Researcher: The target is a translational machinery protein from Holophagaceae. Where is its binding site?

Modeller: Along an exposed strand, a neighbouring helix and nearby loops. All structures and binding effects here are computed, not measured, and reflect how a structure prediction model judges the interface.

Researcher: The target sequence: MIVNAGVWIDNLKALVVIVFDGGEKKLEIQAEPGPRPGQFTRFYTEVIQVLRDAESILIFGPGQAKEDLRAHLQRARLQDKVLGVEPAEAMTDPQFMAKVRERFQHPGGHLGTA

The starting minibinder: MSKKEFIELYKIFQKKNLEKYSKSSGIKKAKYDPELGKLTFYADILTKDGIRIKIELKINLKKFNYEDIVKML

How do they meet?

Modeller: The binder's third strand pairs with the target's strand through backbone hydrogen bonds, while its second helix reaches target Met1 and Phe20. Each round is compared with the incumbent, the best design so far.

Researcher: What about Glu56→Ile? The glutamate has a backbone bond and a salt bridge with target Lys26.

Modeller: Predicted binding is essentially unchanged, so the start remains the incumbent. Isoleucine keeps only the backbone bond, suggesting the salt bridge is dispensable.

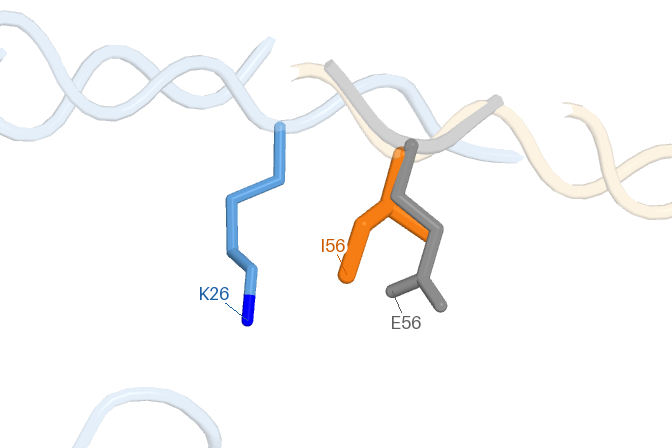
Glu56→Ile beside target Lys26, with the old side chain gray, the new one orange and target residues blue. Each close-up shows one of several predicted models, with close polar atoms joined by dashes; some don't hold up in repeat predictions, and the text doesn't count them.

Researcher: And Ile51→Val, where isoleucine rests against Arg42 and Glu46 of the target helix?

Modeller: It is predicted to be tolerated, without displacing the incumbent. Valine, similarly branched but shorter, still reaches both residues.

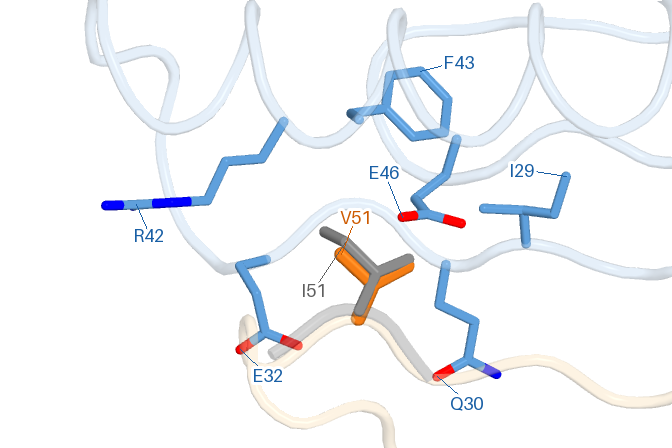
Ile51→Val near target Arg42, Phe43 and Glu46.

Researcher: Take Asn60→Asp with Met72→Leu. Asn60 pairs with target Gly22; Met72 touches target Met1 and Phe20 and bonds through its backbone to target Lys25.

Modeller: Together they are predicted to strengthen binding and give a new incumbent. Both keep their contacts, while binder Lys20 gains one with target Gln49. Leucine may suit the hydrophobic patch with less flexibility than methionine, but neither substitution can be credited alone.

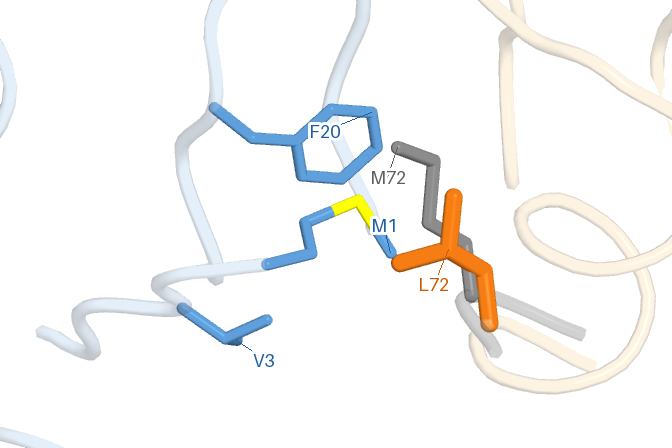
Met72→Leu beside target Met1, Val3 and Phe20.

Researcher: What does Leu72→Glu do at that Met1 and Phe20 patch on the target?

Modeller: It is expected to reduce affinity and is discarded. Glutamate touches both residues but loses the backbone bond to target Lys25. The likely cost is placing a charge against nonpolar side chains.

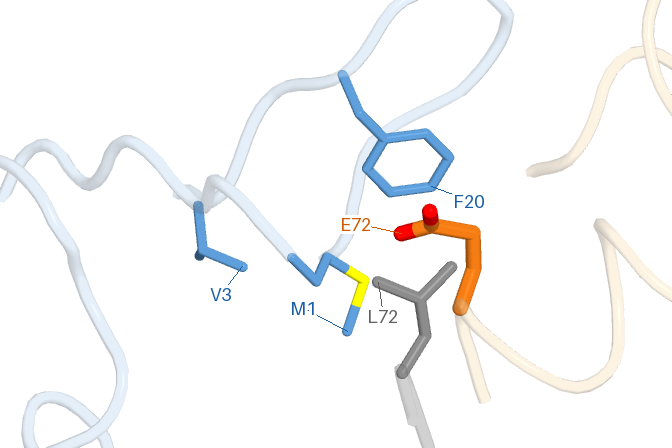
Leu72→Glu beside target Met1, Val3 and Phe20.

Researcher: Consider Lys20→His with Arg52→His. The lysine touches target Gln49, and the arginine's backbone pairs with target Gln30.

Modeller: The calculation disfavors the pair, so the incumbent stays. Binder His52 retains the pairing, but His20 has no steady contact, and Ile51 leaves target Phe43. Shorter reach or lost positive charge could matter at either position.

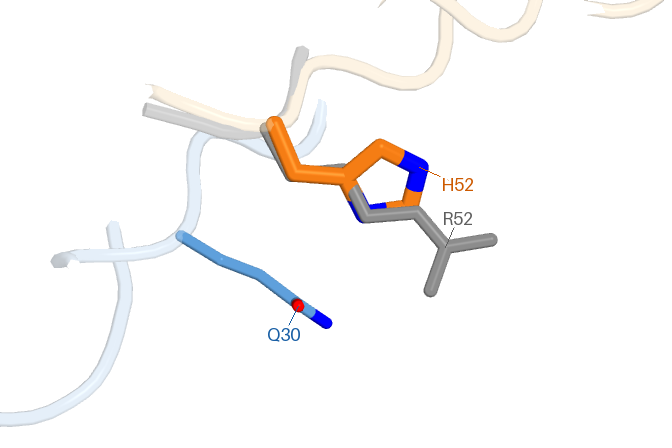
Arg52→His beside target Gln30.

Researcher: How about Gly50→Tyr? The glycine pairs with the backbone of target Glu32.

Modeller: The calculation is indifferent, and glycine stays. Tyrosine preserves the pairing, leans on target Arg36 and adds a backbone bond to target Gln39. There seems to be room for a ring, though the extra contacts bring no predicted gain.

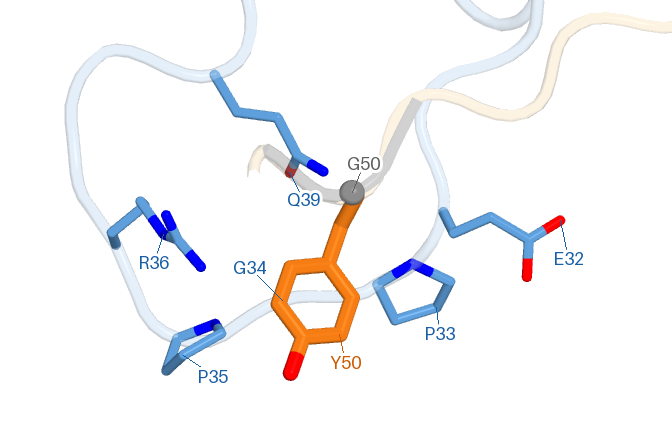
Gly50→Tyr near target Glu32, Arg36 and Gln39.

Researcher: And Leu73→Gln, at the binder's C-terminus, where the backbone bonds to target Lys25?

Modeller: This is predicted to impair binding, so it is dropped. Glutamine only grazes target Lys25, Val50 and Asp53, and binder Phe64 loses target Met1. A polar side chain may seat this end less well.

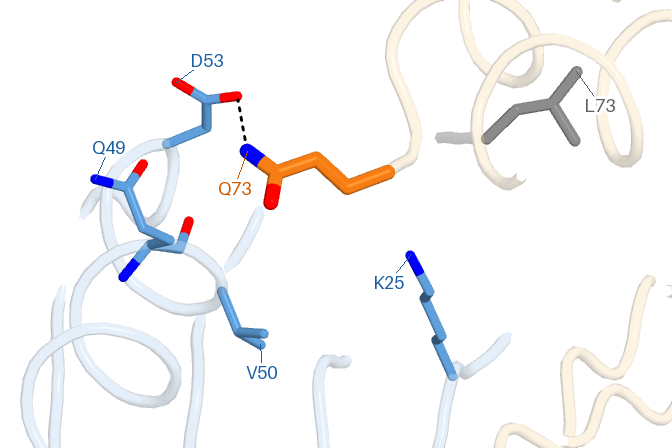
Leu73→Gln near target Lys25, Val50 and Asp53.

Researcher: What of Glu56→Trp with Leu57→Tyr? Glu56 has its backbone bond and salt bridge to target Lys26, and Leu57 lies against target Lys25.

Modeller: The combination is predicted to weaken binding and is set aside. Tryptophan keeps the backbone bond and covers target Glu24 and Lys26, while tyrosine hydrogen-bonds to target Lys25. The salt bridge goes, but isoleucine showed that loss was tolerated, so the bulk of one or both rings is a likelier cause.

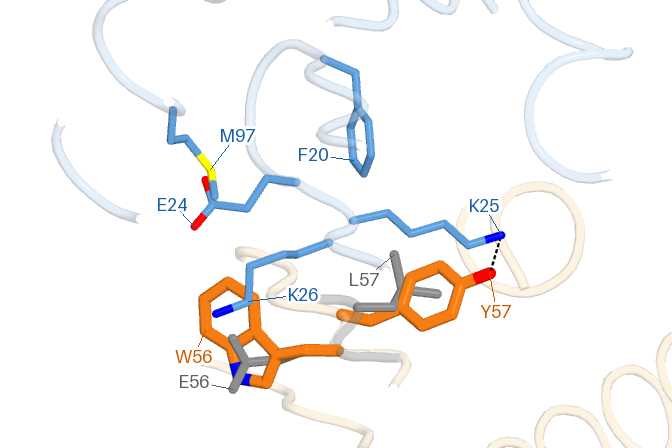
Glu56→Trp and Leu57→Tyr near target Glu24, Lys25 and Lys26.

Researcher: Suppose we take Leu73→Ala, again where the backbone meets target Lys25?

Modeller: Affinity is expected to fall, so leucine remains. Alanine keeps the backbone bond, which means that bond alone is insufficient. Together with the glutamine result, this suggests leucine's hydrophobic bulk helps position the binder's end.

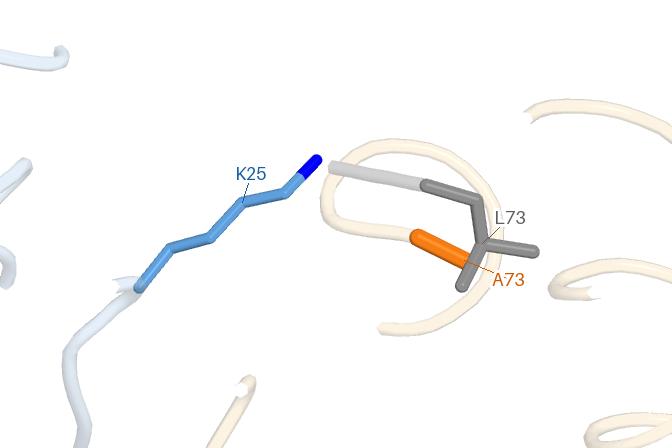
Leu73→Ala beside target Lys25.

Researcher: What happens with Asp68→Val? This aspartate, in the binder's second helix, touches target Met1.

Modeller: It is predicted to be severely damaging and is rejected. The variant has no reliable placement on the target, so its contacts cannot be interpreted. Aspartate may complement nearby positive charge, or valine may suit the helix poorly, but both ideas are conjecture.

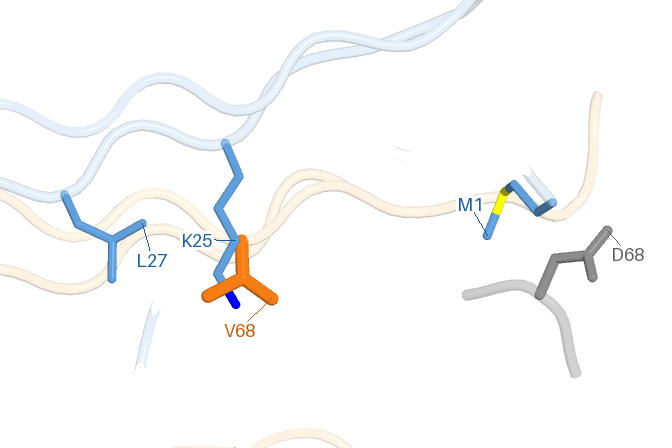
Asp68→Val laid onto the earlier design's pose, near target Met1, Lys25 and Leu27.

Researcher: And Ile53→Arg, replacing a strand residue that sits against target Ile29?

Modeller: That is disfavored by the calculation, and the incumbent holds. Arginine forms a salt bridge with target Glu46 but abandons Ile29, and binder Ile51 loses target Arg42. The ion pair apparently cannot replace a close nonpolar fit.

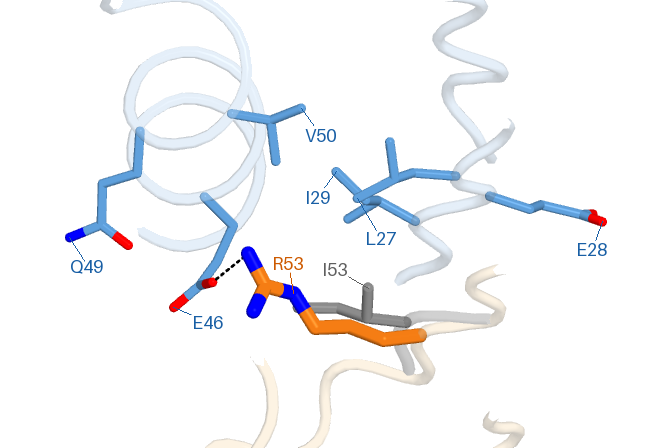
Ile53→Arg near target Ile29 and Glu46.

Researcher: What about Leu72→Ile, where leucine touches target Met1 and Phe20 and bonds to Lys25?

Modeller: No real change in affinity is expected, so leucine is kept. Isoleucine holds the hydrophobic contacts without the backbone bond. Glutamate also lost that bond, which strengthens the inference that its charge was the problem.

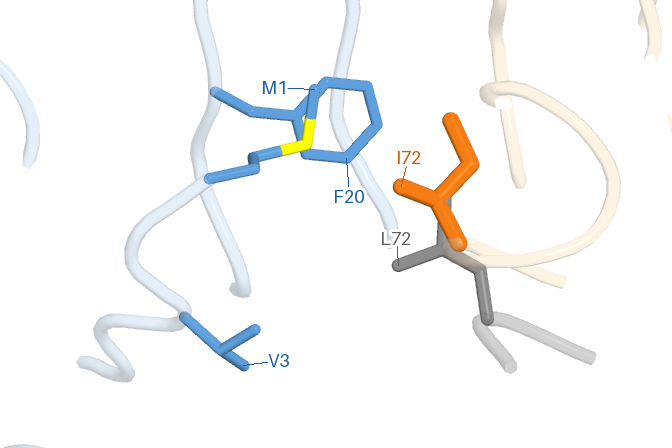
Leu72→Ile beside target Met1, Val3 and Phe20.

Researcher: Take Phe64→Leu. This loop phenylalanine contacts target Met1, Phe20, Asp21 and Gly22.

Modeller: The substitution is expected to enhance affinity and joins the incumbent. Leucine gives up target Asp21 and retains the rest. A smaller aliphatic side chain may settle more easily against this patch.

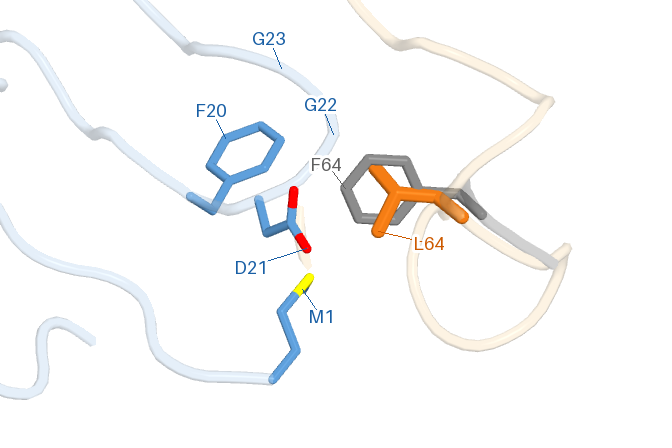
Phe64→Leu near target Met1, Phe20, Asp21 and Gly22.

Researcher: How does Asp60→Ile fare? The aspartate rests on target Gly22 and pairs with its backbone.

Modeller: Predicted binding stays about level, and aspartate remains. Isoleucine keeps the pairing; binder Ile59 gains target Phe20 as Leu64 loses it. The backbone seems to matter more here than the charge.

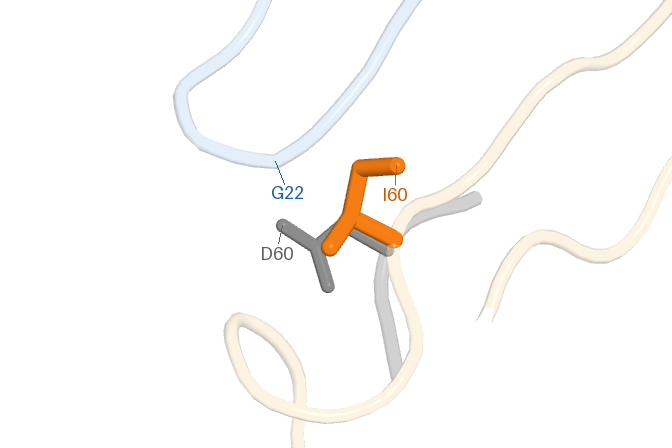
Asp60→Ile beside target Gly22.

Researcher: And Leu46→Arg with Lys54→Arg? Leu46 touches target Glu32, while Lys54 pairs with the backbone of target Glu28.

Modeller: The pair is predicted to be tolerated, with no advantage, and is not carried forward. Each arginine adds a salt bridge to its glutamate. Such bridges may gain little because the charges already interact well with water.

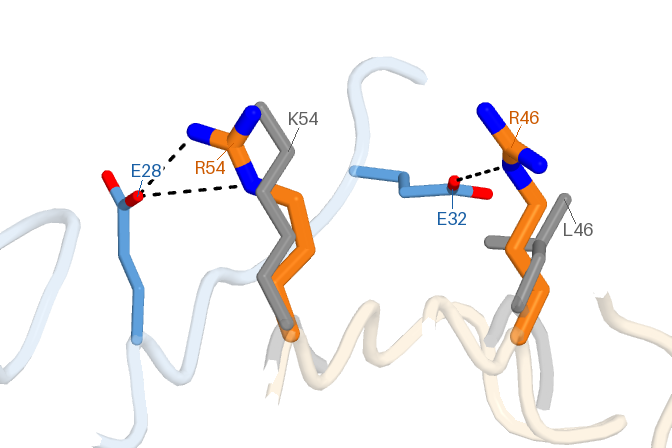
Lys54→Arg and Leu46→Arg beside target Glu28 and Glu32.

Researcher: What of Arg52→Lys, whose position pairs with target Gln30?

Modeller: Its predicted effect is negligible, leaving the incumbent in place. Lysine preserves the pairing and the charge. Binder Gly50 loses its bond to target Glu32 while Lys20 gains a salt bridge to target Glu46, and these shifts may offset each other.

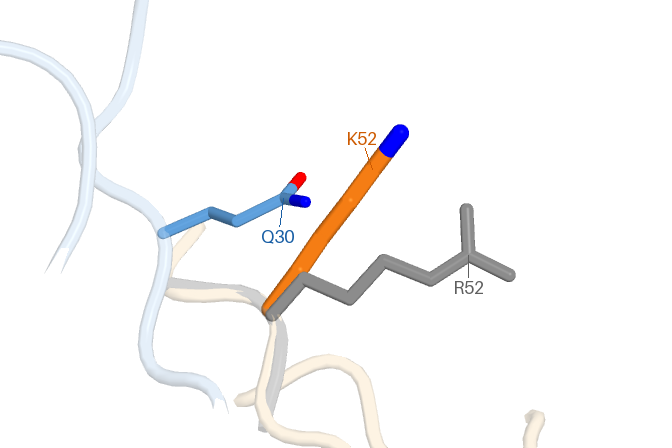
Arg52→Lys beside target Gln30.

Researcher: Consider Gly37→Asp, in the binder's second strand, where glycine has no steady target contact.

Modeller: It is predicted to be advantageous, and this design becomes the incumbent. Aspartate makes no steady contact either, so the interface offers no explanation. An effect on the binder's own fold or overall charge is possible.

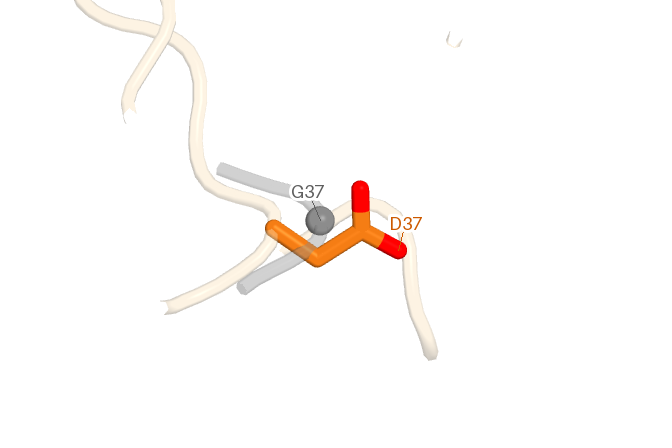
Gly37→Asp, with no target residue close enough to be drawn.

Researcher: And Ile53→Leu, back at the contact with target Ile29?

Modeller: Binding is predicted to weaken, so isoleucine stays. Leucine merely brushes target Glu28 and Ile29. With arginine also disfavored, the position seems to need isoleucine's shape, whose branching near the backbone suits a strand.

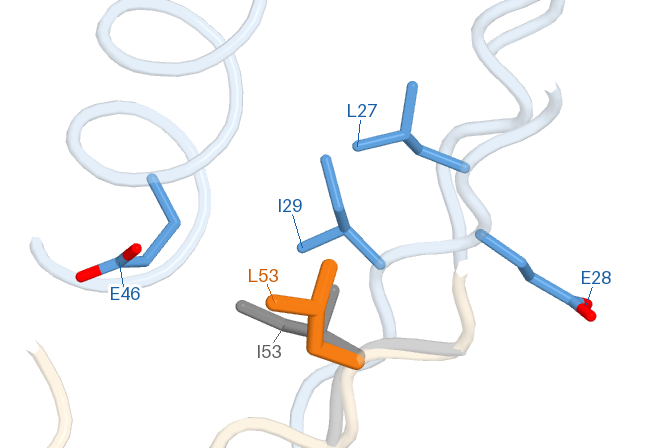
Ile53→Leu near target Glu28 and Ile29.

Researcher: What about Leu57→Met? In the incumbent, this leucine lies against target Phe20 and Lys25.

Modeller: It is predicted to impair binding and is not kept. Methionine touches the same residues, while the backbone bond to target Lys25 shifts from binder Leu72 to Leu73. The contacts explain little, though a preference for compact leucine would also fit the earlier round involving tyrosine.

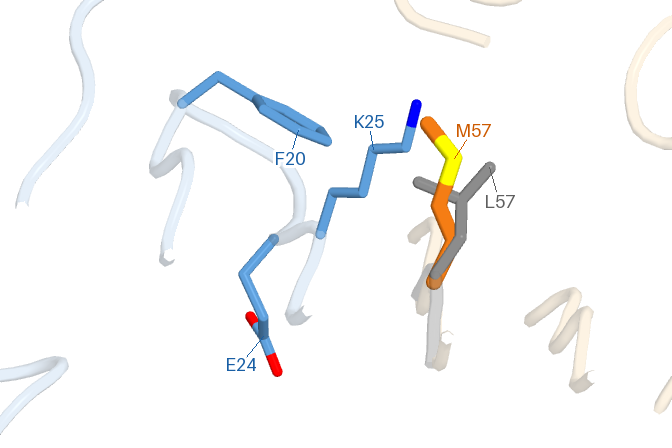
Leu57→Met near target Phe20, Glu24 and Lys25.

Researcher: Which design is best overall?

Modeller: The one carrying Gly37→Asp, Asn60→Asp, Phe64→Leu and Met72→Leu. It is predicted to bind far better than the start, with a confidently modelled interface.

Its sequence: MSKKEFIELYKIFQKKNLEKYSKSSGIKKAKYDPELDKLTFYADILTKDGIRIKIELKIDLKKLNYEDIVKLL

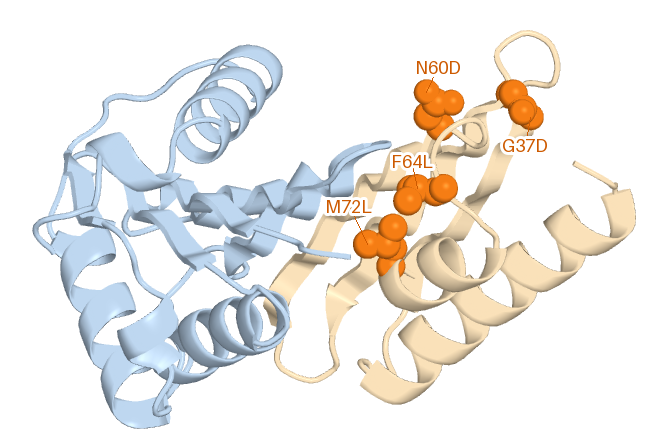
The final complex, with the target pale blue, the binder pale orange and side chains that differ from the start as orange spheres.

Researcher: So what does this target want from a binder?

Modeller: The predictions favor a strand whose even positions from 50 to 60 pair with the target backbone between Glu32 and Gly22. Several of these positions accept other side chains, and extra salt bridges bring no clear benefit.

The intervening hydrophobic positions are generally more selective. The calculation favors binder Ile53 against target Ile29 and Leu57 against target Phe20 and Lys25, while position 51 takes isoleucine or valine against the target helix. Binder Ile55 meets target Leu27, though alternatives are untested.

At the target's Met1 and Phe20 patch, the predictions favor aliphatic residues: leucine at binder position 64, and leucine or isoleucine at 72. They also favor keeping binder Asp68 and Leu73, and having Asp37 away from the interface. They argue against glutamate at 72, a small or polar residue at 73, reshaping 53 or 57, paired histidines at 20 and 52, paired aromatics at 56 and 57, and above all valine at 68.